# Residue replacements in a nanobody against repressor protein C

The target is repressor protein C from Enterobacterales.

Target sequence: MNMSQKIRAIRKAEGLTQIKFCELTNIPLGTLKNYEGDHSSPGLSTILQITNHPKFEKYTLWLMTDKTAPESGQISPTLSPDGAEHKMSHHLGRKTG

Starting nanobody, numbered sequentially along the chain: EVQLVESGGGLVKPGGSLRLSCAASGRTFSIYIMAWFRQAPGKEREFVSAISRSGGTNYADSVKGRFTISRDNAKNSLYLQMNSLRAEDTAVYYCAAFRMRPGPSPGTTTVYWGQGTLVTVSS

Co-folded model of the target and the binder:
Amino acid sequence: MNMSQKIRAIRKAEGLTQIKFCELTNIPLGTLKNYEGDHSSPGLSTILQITNHPKFEKYTLWLMTDKTAPESGQISPTLSPDGAEHKMSHHLGRKTG
Amino acid sequence: EVQLVESGGGLVKPGGSLRLSCAASGRTFSIYIMAWFRQAPGKEREFVSAISRSGGTNYADSVKGRFTISRDNAKNSLYLQMNSLRAEDTAVYYCAAFRMRPGPSPGTTTVYWGQGTLVTVSS
């Protein structure tokens, strides 16, 4: 994944629209649309607005290096803080199918 | 904190190679995500490559396959091997150290910067 694709993955994993993500991060909406449309690569200011945000700082290691460290609270958008899918804590008693 | 000093920049022809180095001093080098950024005149600093403590790497699409980041924690050094250089790679290259804050005080990543080393790719 390139940096733009990773930012989109973070936004989607948090269940956020582009507008809401921009409100939280102070990234201009037009700027985010350009990134997610592959019209430009994210600059340093955009990267820092995400890594310095309390909601998204948990993705910093993955955003920068593709690594995770769940024991230190650093995850990817497809992992929970404990390094596993969020199934047992939220889905106990759910029916499959 | 950490102090970073880049070296290895210079003038090179298109298609050539350079190896950048970043010497770190002060706080333990091994605790940082290390990265290279670059800044062409009139532009914002852009991401080039990063490497985690354990050797996980990431590259900007524009340099993937041509640039290789590496680190030597015993020598407190970060490297960027740049091959197949192009005119658009002309920039000041900056070493950066990202210190993430774990635990109950999330939301702040401190970044330490070197002074930069100039790379010029010109016919």

All structures and binding outcomes described here are computed, and none is measured.

## 1. S52K

Ser52, in the binder's CDR2, rests against target Thr65. S52K pushes predicted binding downward, and the starting design remains the parent sequence. The mutant has no reliable pose, but lysine may be too long for this site.

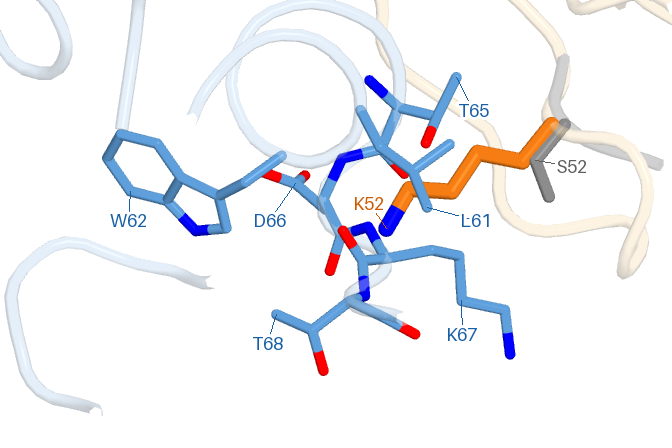
S52K laid onto the earlier pose, with the old side chain gray, the new one orange and target residues, including Thr65 and Lys67, blue. Here and below, any dashes link polar atoms that lie close in one sampled model; the text counts only contacts that most of the models share.

## 2. T57R+N58Y

In CDR2, Thr57 grazes target Thr65 and Asp66, while Asn58 contacts target Met64 and hydrogen-bonds to the backbone of Leu63 and Met64. The prediction for this pair is reduced binding. The new contacts are uncertain. Losing the asparagine's hydrogen bonds is a plausible cause, although neither replacement is tested alone.

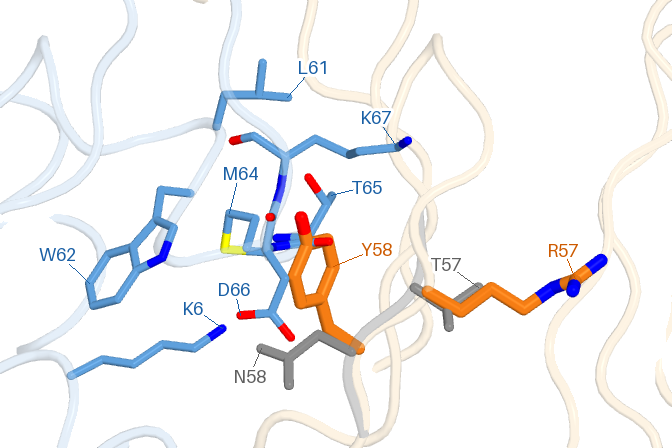
T57R+N58Y laid onto the earlier pose, near target Met64, Thr65 and Asp66.

## 3. A35M+G56E

Ala35 in CDR1 lightly touches target Met64, and Gly56 in CDR2 brushes target Thr65 and Lys67. The mutant shows poorer predicted binding. It cannot be placed reliably, and crowding by either larger side chain could be responsible.

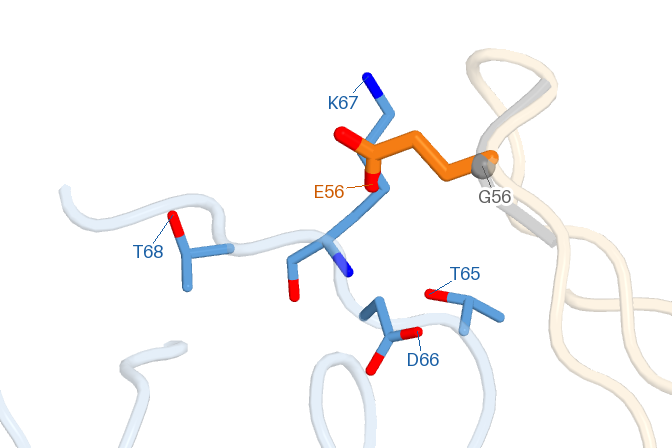
G56E laid onto the earlier pose, near target Thr65, Asp66 and Lys67.

## 4. G56Q+M100S

Binder Gly56 skims target Thr65 and Lys67, whereas Met100 in CDR3 packs against target Thr60, Leu61 and Gln74. Under G56Q+M100S, computed affinity moves downward. No dependable pose results. Serine probably gives up methionine's nonpolar packing, though Gln56 may also contribute.

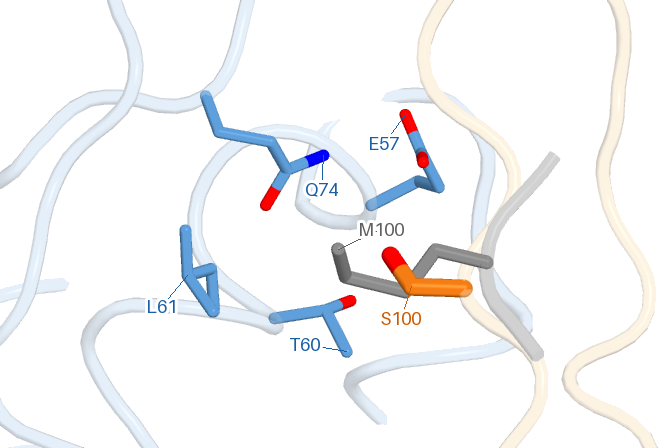
M100S with target Glu57, Thr60, Leu61 and Gln74.

## 5. S54K

Ser54 in CDR2 makes marginal contact with target Lys67. The S54K mutant is predicted to bind about as strongly as the parent sequence, which is kept. Its pose is uncertain, but a flexible lysine could turn away from the neighboring positive charge.

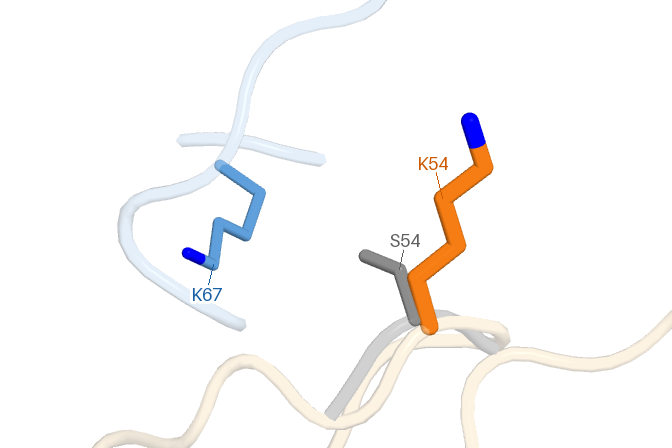
S54K with target Lys67.

## 6. G56H

Binder Gly56 lies just within reach of target Thr65 and Lys67. G56H pushes modelled binding neither up nor down and is not retained. Although the histidine's contacts are unresolved, the result suggests that this position has room for a side chain.

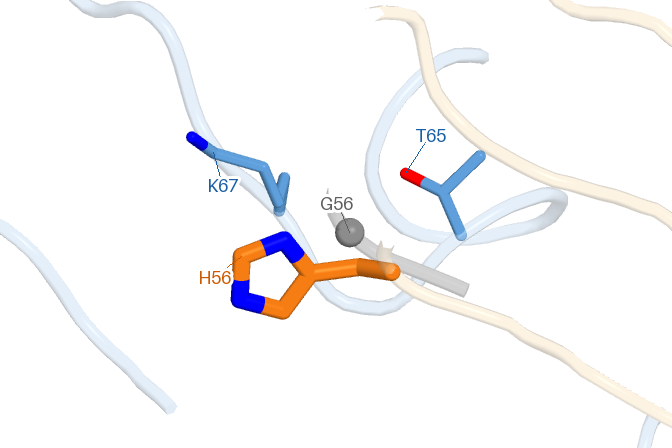
G56H with target Thr65 and Lys67.

## 7. S52T

This replacement adds a methyl group to binder Ser52, which contacts target Thr65. The prediction is essentially no effect on binding, so serine stays. There is no reliable pose, but the contrast with lysine suggests a preference for small, uncharged side chains.

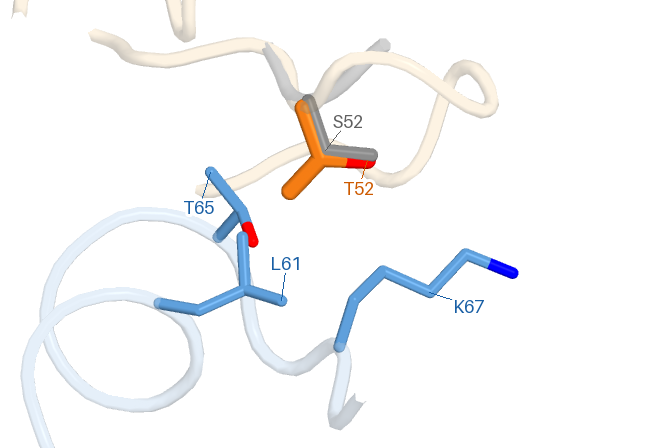
S52T laid onto the earlier pose, near target Leu61, Thr65 and Lys67.

## 8. A50H

Ala50 in CDR2 sits against target Met64. The A50H mutant shows poorer computed binding. Its geometry is uncertain, but a bulky, polar ring probably fits badly where a methyl group meets the nonpolar methionine.

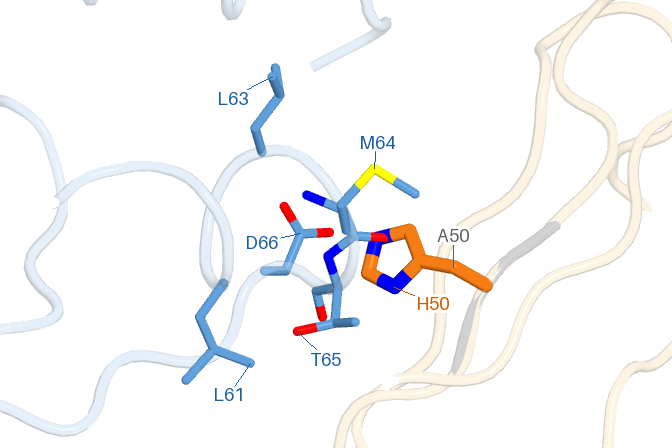
A50H laid onto the earlier pose, near target Leu63, Met64 and Thr65.

## 9. P106S

Pro106 in CDR3 leans on target Glu57. Under P106S, predicted affinity hardly moves, and proline is kept. The serine's contacts cannot be assigned, but the proline ring appears dispensable.

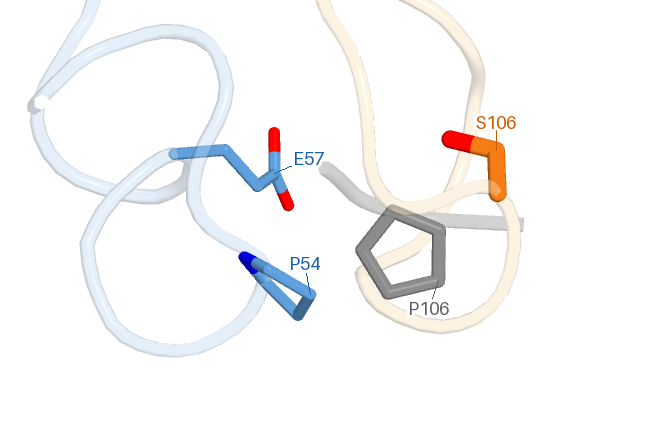
P106S with target Pro54 and Glu57.

## 10. I33L

Ile33 in CDR1 packs against target Leu61 and Met64. The I33L mutant is expected to bind about as strongly as the parent sequence, which remains the starting design. Leucine keeps both contacts and adds target Thr65, while binder Met100 loses its packing with target Gln74. These changes may offset each other.

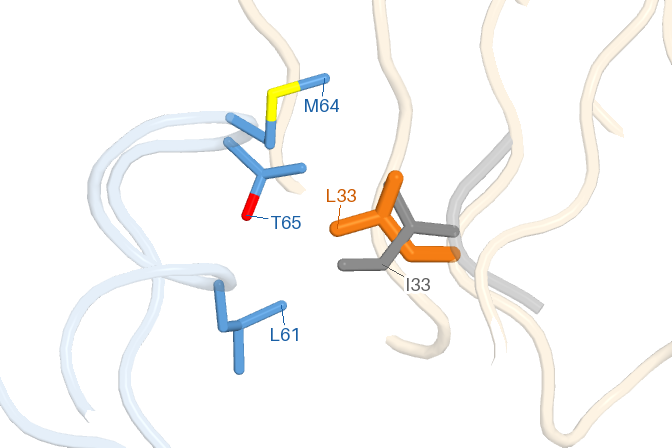
I33L with target Leu61, Met64 and Thr65.

## 11. S54D

Binder Ser54 only grazes target Lys67. S54D pushes predicted binding upward and enters the parent sequence. Asp54 also makes only glancing contact with Lys67. Attraction between opposite charges is a possible explanation, although no salt bridge is modelled and lysine at position 54 carries no evident penalty.

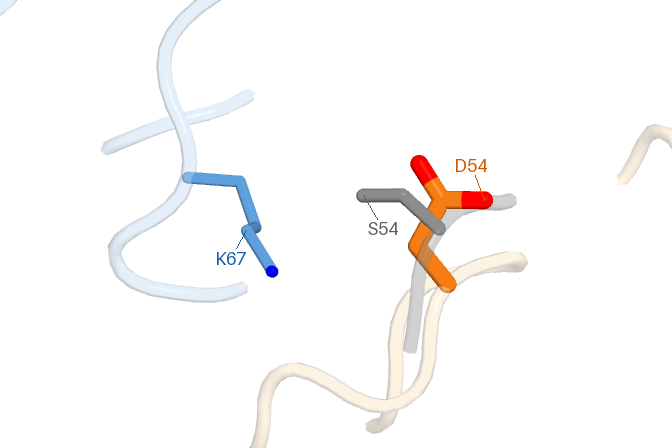
S54D with target Lys67.

## 12. T109N

In the current parent sequence, Thr109 of CDR3 brushes target Thr51, Asn52 and Thr60. The prediction for T109N is enhanced binding, and the replacement is carried forward. Asn109 has no persistent target contact in this mutant, while binder Asn58 regains a hydrogen bond to the backbone of target Met64. The benefit may be indirect, perhaps through loop shape.

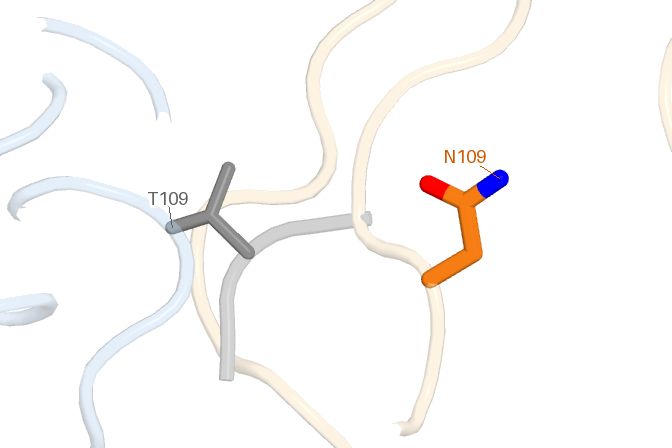
T109N with the old binder laid onto the new pose and no target residue near enough to draw.

## 13. F98P

Phe98 in CDR3 packs against Leu48, Thr51 and Met64 on the target's helices. The F98P mutant shows far poorer predicted binding. No credible pose emerges. Proline probably sacrifices much of this packing, and its constrained backbone may distort the base of the loop.

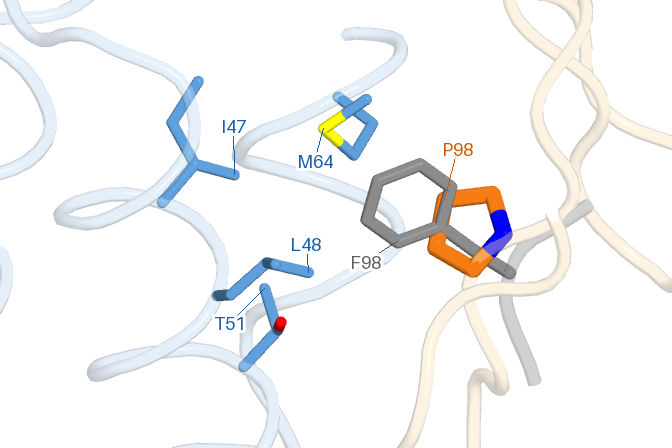
F98P with target Ile47, Leu48, Thr51 and Met64.

## 14. D54Q

Binder Asp54, in light contact with target Lys67, becomes a longer, neutral amide. Under D54Q, modelled affinity moves downward. Gln54 has no lasting target contact, and the loss of negative charge may remove an attraction to the lysine.

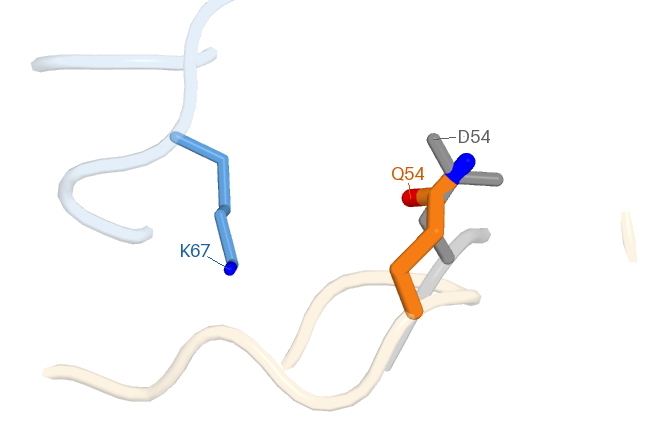
D54Q with target Lys67.

## 15. D54E

This replacement keeps the charge of binder Asp54 near target Lys67 and adds one methylene group. The mutant is predicted to bind less strongly than the parent sequence, so aspartate stays. Glu54 makes no stable contact with the target. Charge alone thus seems insufficient, and the shorter aspartate may position its carboxylate better.

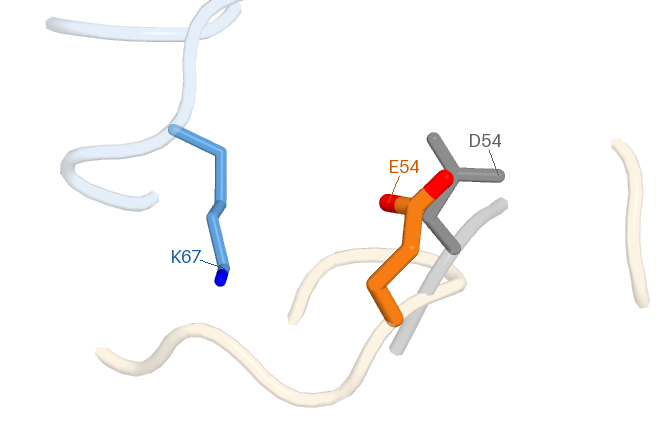
D54E with target Lys67.

## 16. R53G

Arg53 in CDR2 has no consistent contact with the target. R53G pushes computed binding upward and joins the parent sequence. Gly53 has none either, so the contacts do not explain the gain. Glycine might allow a more favorable turn beside binder Asp54.

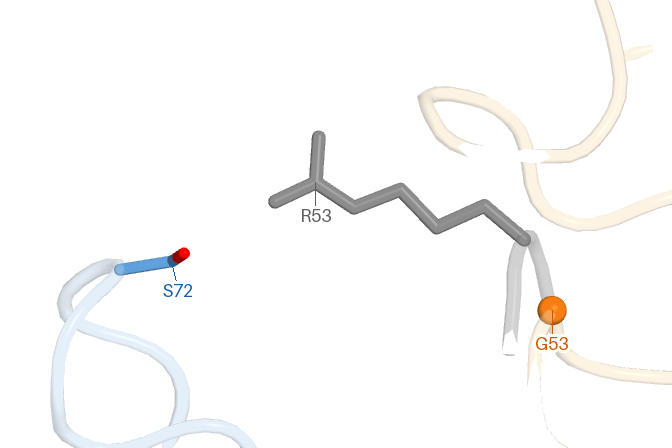
R53G with target Ser72.

## 17. F98I+M100L

In the parent sequence's CDR3, Phe98 now rests on target Met64, and Met100 on target Leu61 and Gln74. The prediction for this pair is enhanced binding, and both replacements are retained.

Ile98 keeps the Met64 contact, and Leu100 reaches target Thr60 as well as Leu61 and Gln74. Binder Arg101 gains a salt bridge to target Glu57 and a hydrogen bond to the backbone of target Gly73. Binder Glu44 adds packing against target Ser45, while binder Ile33 loses its packing with Met64. The branched aliphatic side chains may seat CDR3 more snugly, but their separate contributions are unknown.

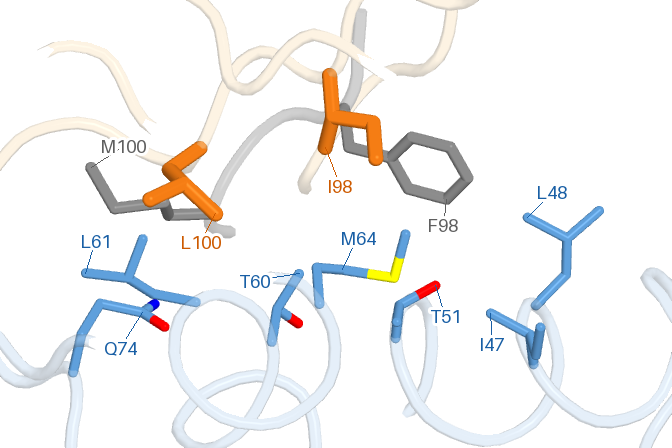
F98I+M100L with target residues including Thr60, Leu61, Met64 and Gln74.

## Final design and target preferences

The best design carries R53G+S54D+F98I+M100L+T109N. It is predicted to bind far better than the starting nanobody, and its interface is modelled with confidence.

Final sequence: EVQLVESGGGLVKPGGSLRLSCAASGRTFSIYIMAWFRQAPGKEREFVSAISGDGGTNYADSVKGRFTISRDNAKNSLYLQMNSLRAEDTAVYYCAAIRLRPGPSPGTNTVYWGQGTLVTVSS

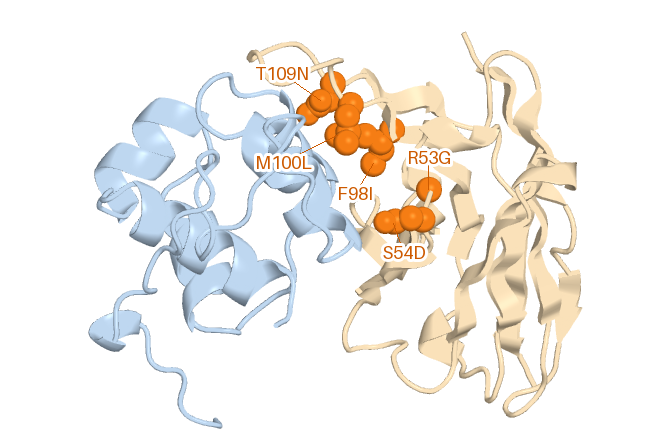
The whole final complex, with the target pale blue, the binder pale orange and side chains that differ from the start as orange spheres.

The predictions favor a binder that covers target Leu44, Leu61 and Met64 with nonpolar side chains. Binder Phe37, Phe47, Ala50 and Ile98 surround Met64, binder Ile33 and Leu100 meet Leu61, and binder Phe37, Arg45 and Trp113 contact Leu44.

Polar contacts border this patch. Binder Glu44 and Arg45 hydrogen-bond to the target's Leu44–Ser45 segment, Asp61 to target Asn2, and Asn58 to the backbone of target Leu63. In CDR3, Arg101 pairs with target Glu57, and in the final complex Asn109 hydrogen-bonds to target Thr60 and the Thr51 backbone. The roles of the framework residues and Arg101 rest on modelled structures alone, since no mutant alters them.

In CDR2, the predictions favor small residues at positions 50 and 52, glycine at 53, and aspartate at 54 near target Lys67. In CDR3, they favor isoleucine at 98 together with leucine at 100, and asparagine at 109. They disfavor histidine at 50, lysine at 52, glutamine or glutamate in place of Asp54, and especially proline at 98. Less certainly, because the evidence comes from paired replacements, they also argue against enlarging Ala35, giving up Asn58, or placing a small polar residue at 100.